Side-chain substitutions in a nanobody against a Salinispora H-type lectin domain

The surface covered by the binder lay mostly across the β-strands of an H-type lectin domain-containing protein from Salinispora. It comprised a patch of aromatic and aliphatic side chains, an adjoining strand rich in small and polar residues, and the loops bordering both.

Target sequence: MTHWQSGMYITPARLGERESDEVAVSFVDLTSHTQVVTFAAPFAAPPHVSTQIVSGSGAAARWESRPINISTTGFTLFLYRGDGSVSPSTWTDVPVQWIAVL

Starting nanobody (VHH) sequence: EVQLVESGGGLVQAGGSLRLFCAASGFTDDLDVTAWLRQAPGKRREWVAYIIGASDTIYADSVRDRFTISRDNAKNTVSLQMNSLKPEDTAIYFCAAYRIGTSSDESPRGDFEHWGQGTQVTVSS

Every structure and every effect on binding described here came from computation, not from experiment. Residues are numbered sequentially along each chain rather than by an antibody scheme.

In the starting model, the binder's first two complementarity-determining regions, CDR1 and CDR2, covered target R66, I68, F78 and Y80. CDR3 ran along the target stretch beginning at L30, and binder framework residue W47 rested against target Y80, G84 and V86. Each mutant was made from, and compared with, the best design up to that point, called the template.

1. F112Y added a hydroxyl to a CDR3 phenylalanine that only grazed target T31. In the model, the substitution appeared to leave the binder far worse at binding, and the template was kept. No reliable complex was obtained. So marginal a contact does not explain the loss, though the hydroxyl may have disturbed the packing of the loop itself.

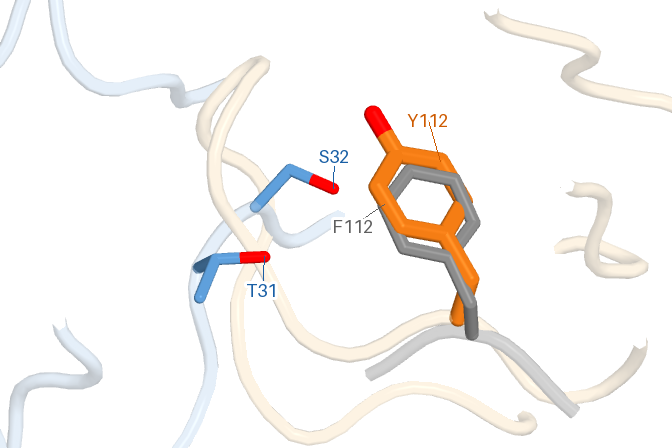
F112Y laid onto the template's pose near target T31 and S32, with the old side chain gray, the new one orange and target residues blue. Here and below, any dashes link polar atoms that lie close in one sampled model; a bond that most other predictions lack is treated as absent in the text.

2. D111L replaced a CDR3 aspartate that lay against target L30 and hydrogen-bonded to target T31. Judged by the prediction, this was a large loss for binding, and it was not carried forward. The mutant could not be placed on the target with confidence. Leucine might seem a natural partner for target L30, but the position probably needed the small size or the charge of aspartate.

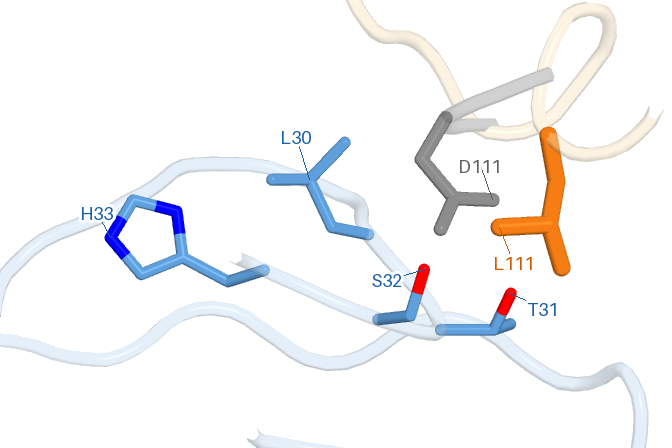
D111L beside target L30, T31, S32 and H33.

3. I52R put arginine in place of a CDR2 isoleucine that rested on target I68 and F78. With this substitution, affinity was predicted to fall steeply, so the template stood. The model offered no trustworthy binding mode. A likely reason is that a long, charged side chain pays heavily for shedding its water against two nonpolar partners.

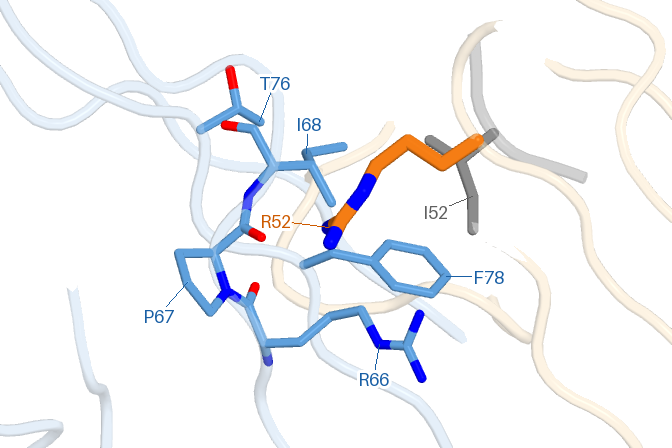
I52R laid onto the template's pose, with target R66, P67, I68, T76 and F78.

4. V33N in CDR1 was combined with T57E and I58W in CDR2. Binder V33 had touched target F78, the backbone of binder T57 had hydrogen-bonded to target R66, and binder I58 had fitted against target R66, F78 and Y80. The mutant behaved in the calculation as a severely compromised binder and was set aside. Its position on the target was uncertain. Added polarity or bulk around target F78 could have been responsible, but the three effects could not be separated.

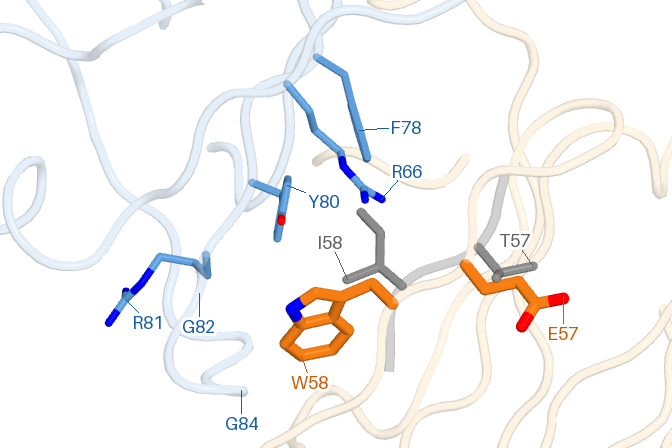
I58W and T57E with target residues including R66, F78 and Y80.

5. I58L in CDR2 came with Y98T and D111N in CDR3. The isoleucine had contacted target R66, F78 and Y80, the tyrosine had hydrogen-bonded to target S32, and the aspartate had met target L30 and T31. The computed change in binding was a large decrease, and the template remained. No dependable complex emerged. Two of the substitutions look conservative, yet the set altered a branch point, removed a ring and neutralized a charge, any of which might have mattered.

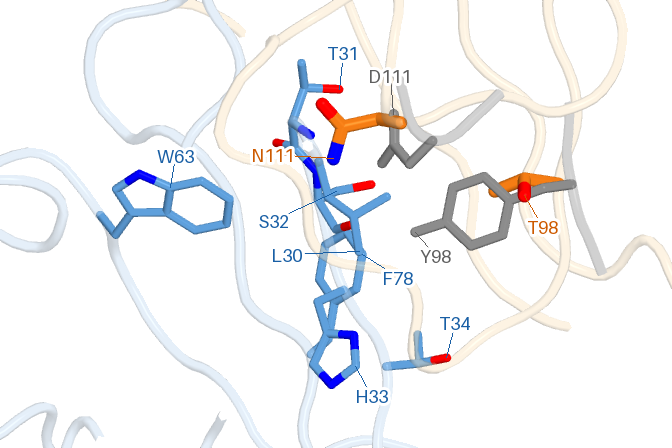
D111N and Y98T laid onto the template's pose, with target L30 through T34, W63 and F78.

6. D111H placed an imidazole ring at the CDR3 position where aspartate met target L30 and T31. This mutant was predicted to be a much weaker binder than the template and was dropped. It found no convincing orientation on the target. Since histidine can form hydrogen bonds and still fared like leucine, polarity alone seemed insufficient here.

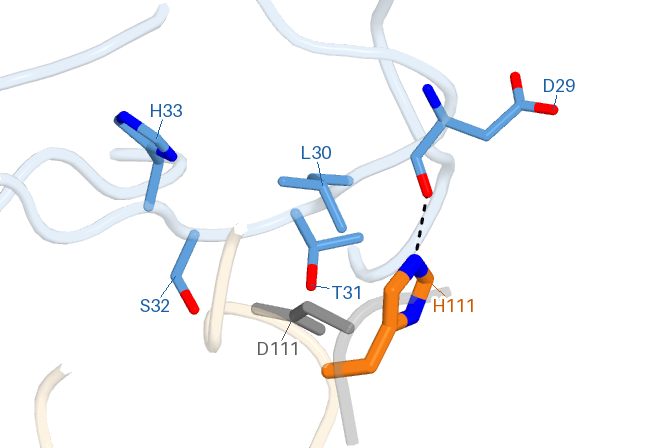
D111H beside target D29 through H33.

7. G101P exchanged a CDR3 glycine, which scarcely reached target T34, for proline. In the model, this appeared to leave the binder better at binding, and the mutant became the template. The proline ring lay against target T34 and V36, and binder I100 gained contact with target T76. Proline probably supplied nonpolar surface while stiffening the loop. Binder D111 lost its hydrogen bond to target T31, suggesting that this bond was not the whole reason for the earlier sensitivity of that position.

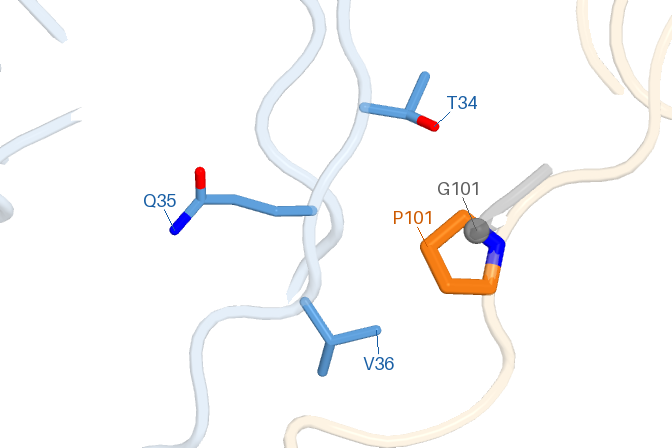
G101P with target T34, Q35 and V36.

8. R109D reversed the charge of a CDR3 residue whose backbone hydrogen-bonded to target T34, including a pairing of main chain with main chain. On the computed evidence it was a large loss for binding, and arginine was retained. No credible complex was predicted. Backbone bonds do not directly explain a side-chain preference, but aspartate may have changed the loop's shape or electrostatics.

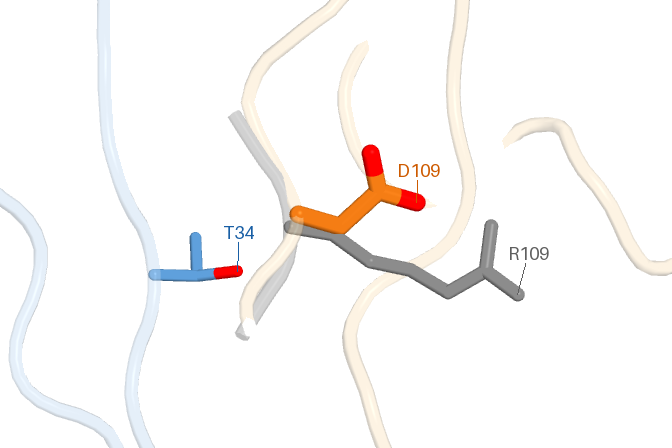
R109D beside target T34.

9. R109G removed the side chain from the same CDR3 residue, whose backbone was bonded to target T34. With glycine there, affinity was expected to fall, and the template was unchanged. The backbone bonds survived and binder L37 reached target V86, but binder P101 lost contact with target T34. Greater flexibility may have loosened the loop's fit along the strand.

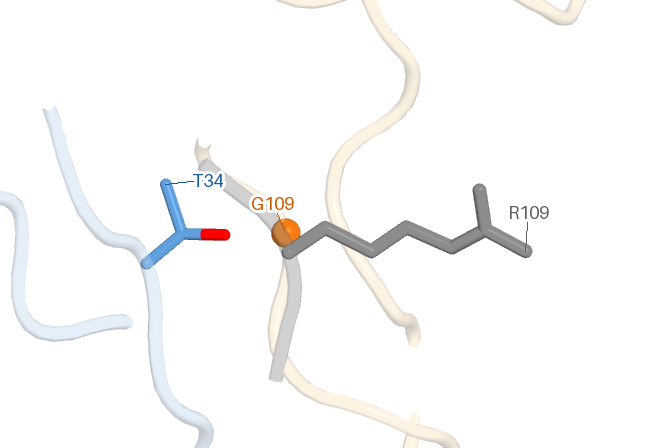
R109G beside target T34.

10. R109K substituted another long, basic residue for the arginine paired with target T34. The mutant behaved in the model as roughly equivalent to the template and was not adopted. The backbone bonds persisted, and binder W47 added a contact with target G82. Taken with the aspartate and glycine mutants, this suggested that length or positive charge mattered more than the guanidinium group itself.

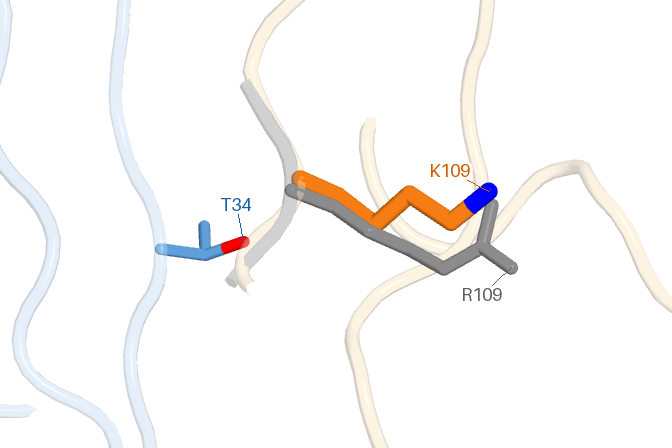
R109K beside target T34.

11. S104L enlarged a CDR3 serine that sat against target V36. The predicted change in binding was a decrease, so serine stayed. Leucine made no lasting contact with the target, and binder P101 also parted from target V36. Although leucine is chemically suited to a valine partner, it was probably too large for the loop to keep its close approach.

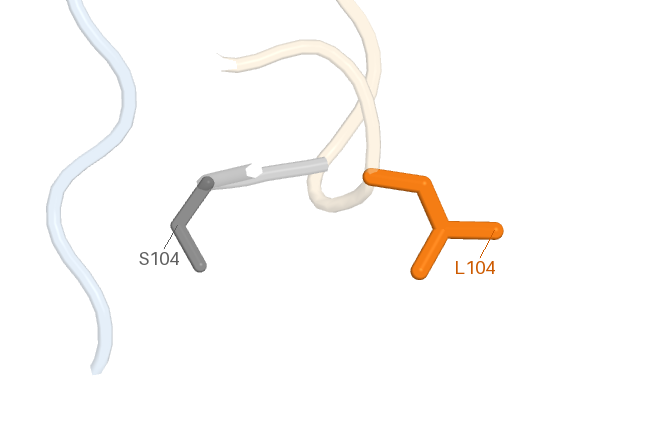
S104L, with the earlier binder laid onto the mutant's pose.

12. Y98L, I100N and P108N changed CDR3 together. The tyrosine had hydrogen-bonded to target S32 and touched target T34, the isoleucine had lain on target T34 and T76, and the proline had covered target H33 and Q35. The mutant was a weaker predicted binder than the template and was not kept. Binder L98 still touched target T34 but lacked the hydrogen bond, binder N100 hydrogen-bonded to target T76, and binder N108 had no steady partner. Binder W47, Y50 and P101 gained contacts with target G82, Y80 and T76, respectively. These additions apparently did not repay the combined losses along target S32 to Q35.

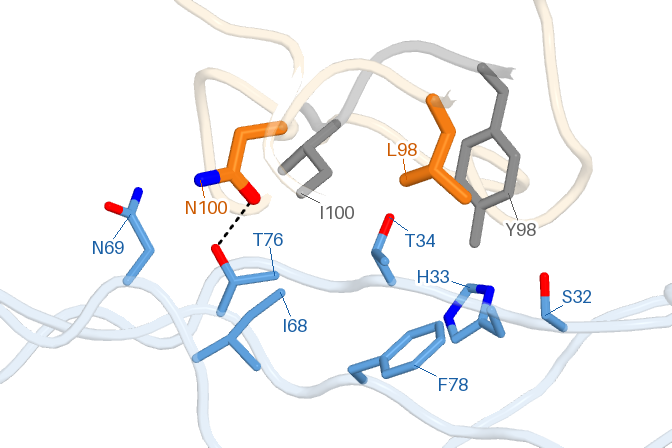
I100N and Y98L with target residues including S32, T34, T76 and F78.

13. L31N introduced an amide at a CDR1 position where leucine had no persistent target contact. In the model, it appeared to improve binding, and this mutant became the template. The asparagine hydrogen-bonded to target N69, while binder D56 regained a contact with target I68. The likely benefit was the exchange of an idle hydrophobic group for one matched to a polar loop residue.

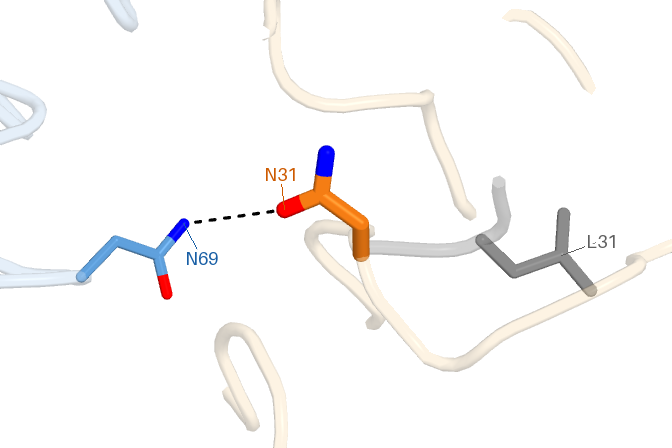
L31N near target N69, with the earlier binder laid onto the mutant's pose.

14. D32S in CDR1 accompanied A54E and S55G in CDR2, and none of the old residues had consistently touched the target. As predicted by the model, the set was a gain for binding, and it was carried forward. Binder E54 just brushed target N69, while binder S32 and G55 remained without steady partners. Binder W47 gained contact with target G82, but that had also occurred in mutants that brought no improvement. The contacts therefore left the gain unexplained, and no single substitution could be credited.

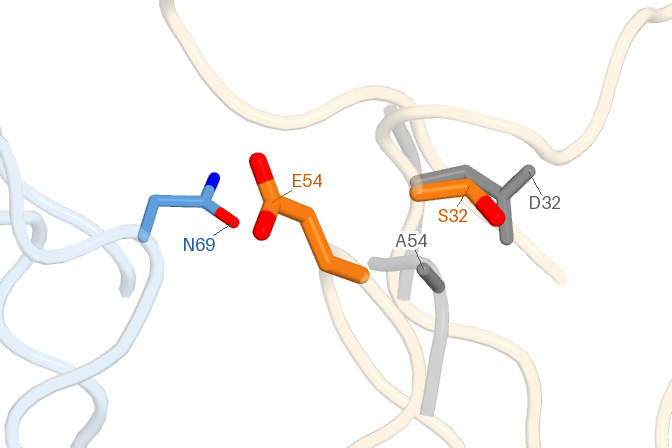
A54E and D32S with target N69.

15. Y50N replaced a CDR2 tyrosine that leaned on target F78 and Y80. For a binder carrying it, computed affinity fell sharply, and the template was retained. The mutant had no well-defined placement. A short amide presumably could not replace the broad surface that tyrosine presented to the two aromatic rings.

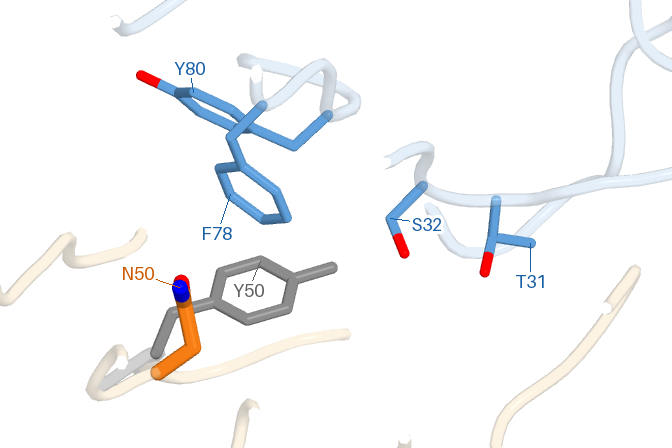
Y50N laid onto the template's pose, with target T31, S32, F78 and Y80.

16. I58D put a carboxylate at the CDR2 position where isoleucine met target R66, F78 and Y80. The mutant behaved as a badly compromised binder in the prediction and was discarded. No reliable binding mode was found. Any attraction to target R66 was probably outweighed by lost nonpolar contact and the cost of burying a charge beside the aromatic rings.

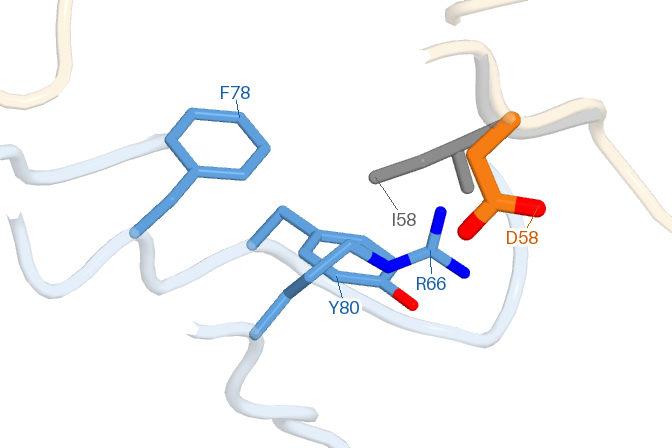
I58D laid onto the template's pose, with target R66, F78 and Y80.

17. Y98L, I100V and P108E altered the CDR3 residues that had contacted target S32 and T34, target T34 and T76, and target H33 and Q35, respectively. This mutant was modelled as a far weaker binder than the template and was not adopted. Binder L98 only skimmed the tyrosine's former partners, binder V100 lay on target I68 and T76, and binder E108 kept only target H33. Hydrogen bonds appeared from the binder's P101 backbone to target T76 and from binder D111 to target T31. However, binder N31 lost its bond to target N69, and binder V33 left target F78. The substitutions may together have shifted the binder at the expense of CDR1.

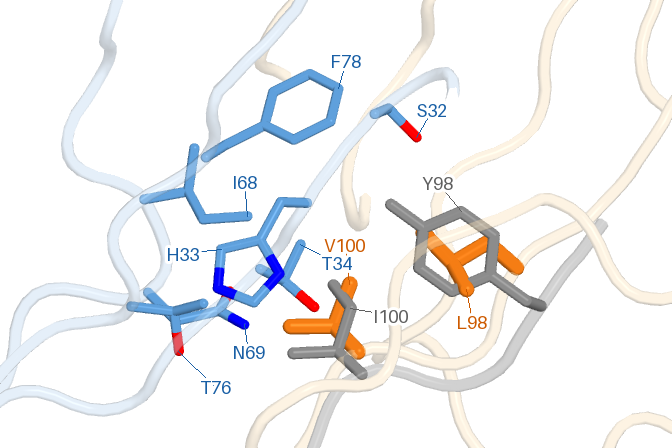
I100V and Y98L with target residues including S32, T34, I68 and T76.

The best design was mutant 14, which carried L31N, D32S, A54E, S55G and G101P. Its complex was modelled with confidence, and it was predicted to bind far better than the starting nanobody.

Final sequence: EVQLVESGGGLVQAGGSLRLFCAASGFTDDNSVTAWLRQAPGKRREWVAYIIGEGDTIYADSVRDRFTISRDNAKNTVSLQMNSLKPEDTAIYFCAAYRIPTSSDESPRGDFEHWGQGTQVTVSS

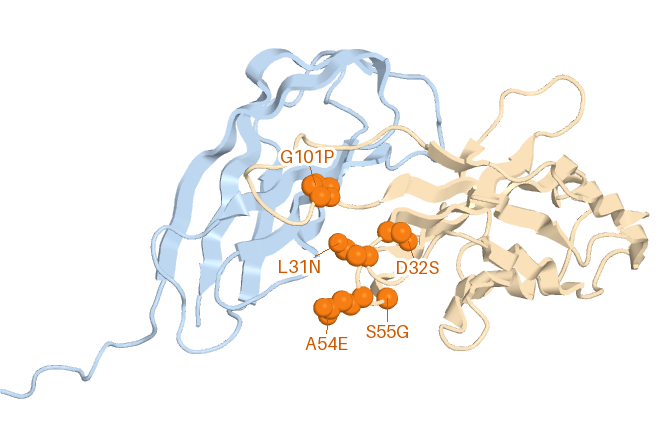
The final complex, with the target pale blue, the binder pale orange and the side chains that differ from the start as orange spheres.

Over target I68, F78 and Y80, the predictions favored a nonpolar binder face, with an aromatic ring at position 50 and isoleucines at 52 and 58, flanked by V33. The binder's framework extended this surface, with W47 along the target segment from Y80 to V86, R45 against target V86 and R44 bonded to target S87, although these positions were never varied. At the rim, the predictions favored an amide at binder position 31 to meet target N69.

Along the target strand containing T34, they favored a close-fitting CDR3 with proline at 101, a small serine at 104, and arginine or lysine at 109, whose backbone paired with the strand. Binder D111 and F112 were best left intact, as were Y98, I100 and P108, though the last three were tested only in combinations. The changes to avoid, by these predictions, were charged or short polar groups over the aromatic patch and, in the binder's CDR3, bulk at 104, glycine or an acid at 109, larger neutral residues at 111 and an added hydroxyl at 112.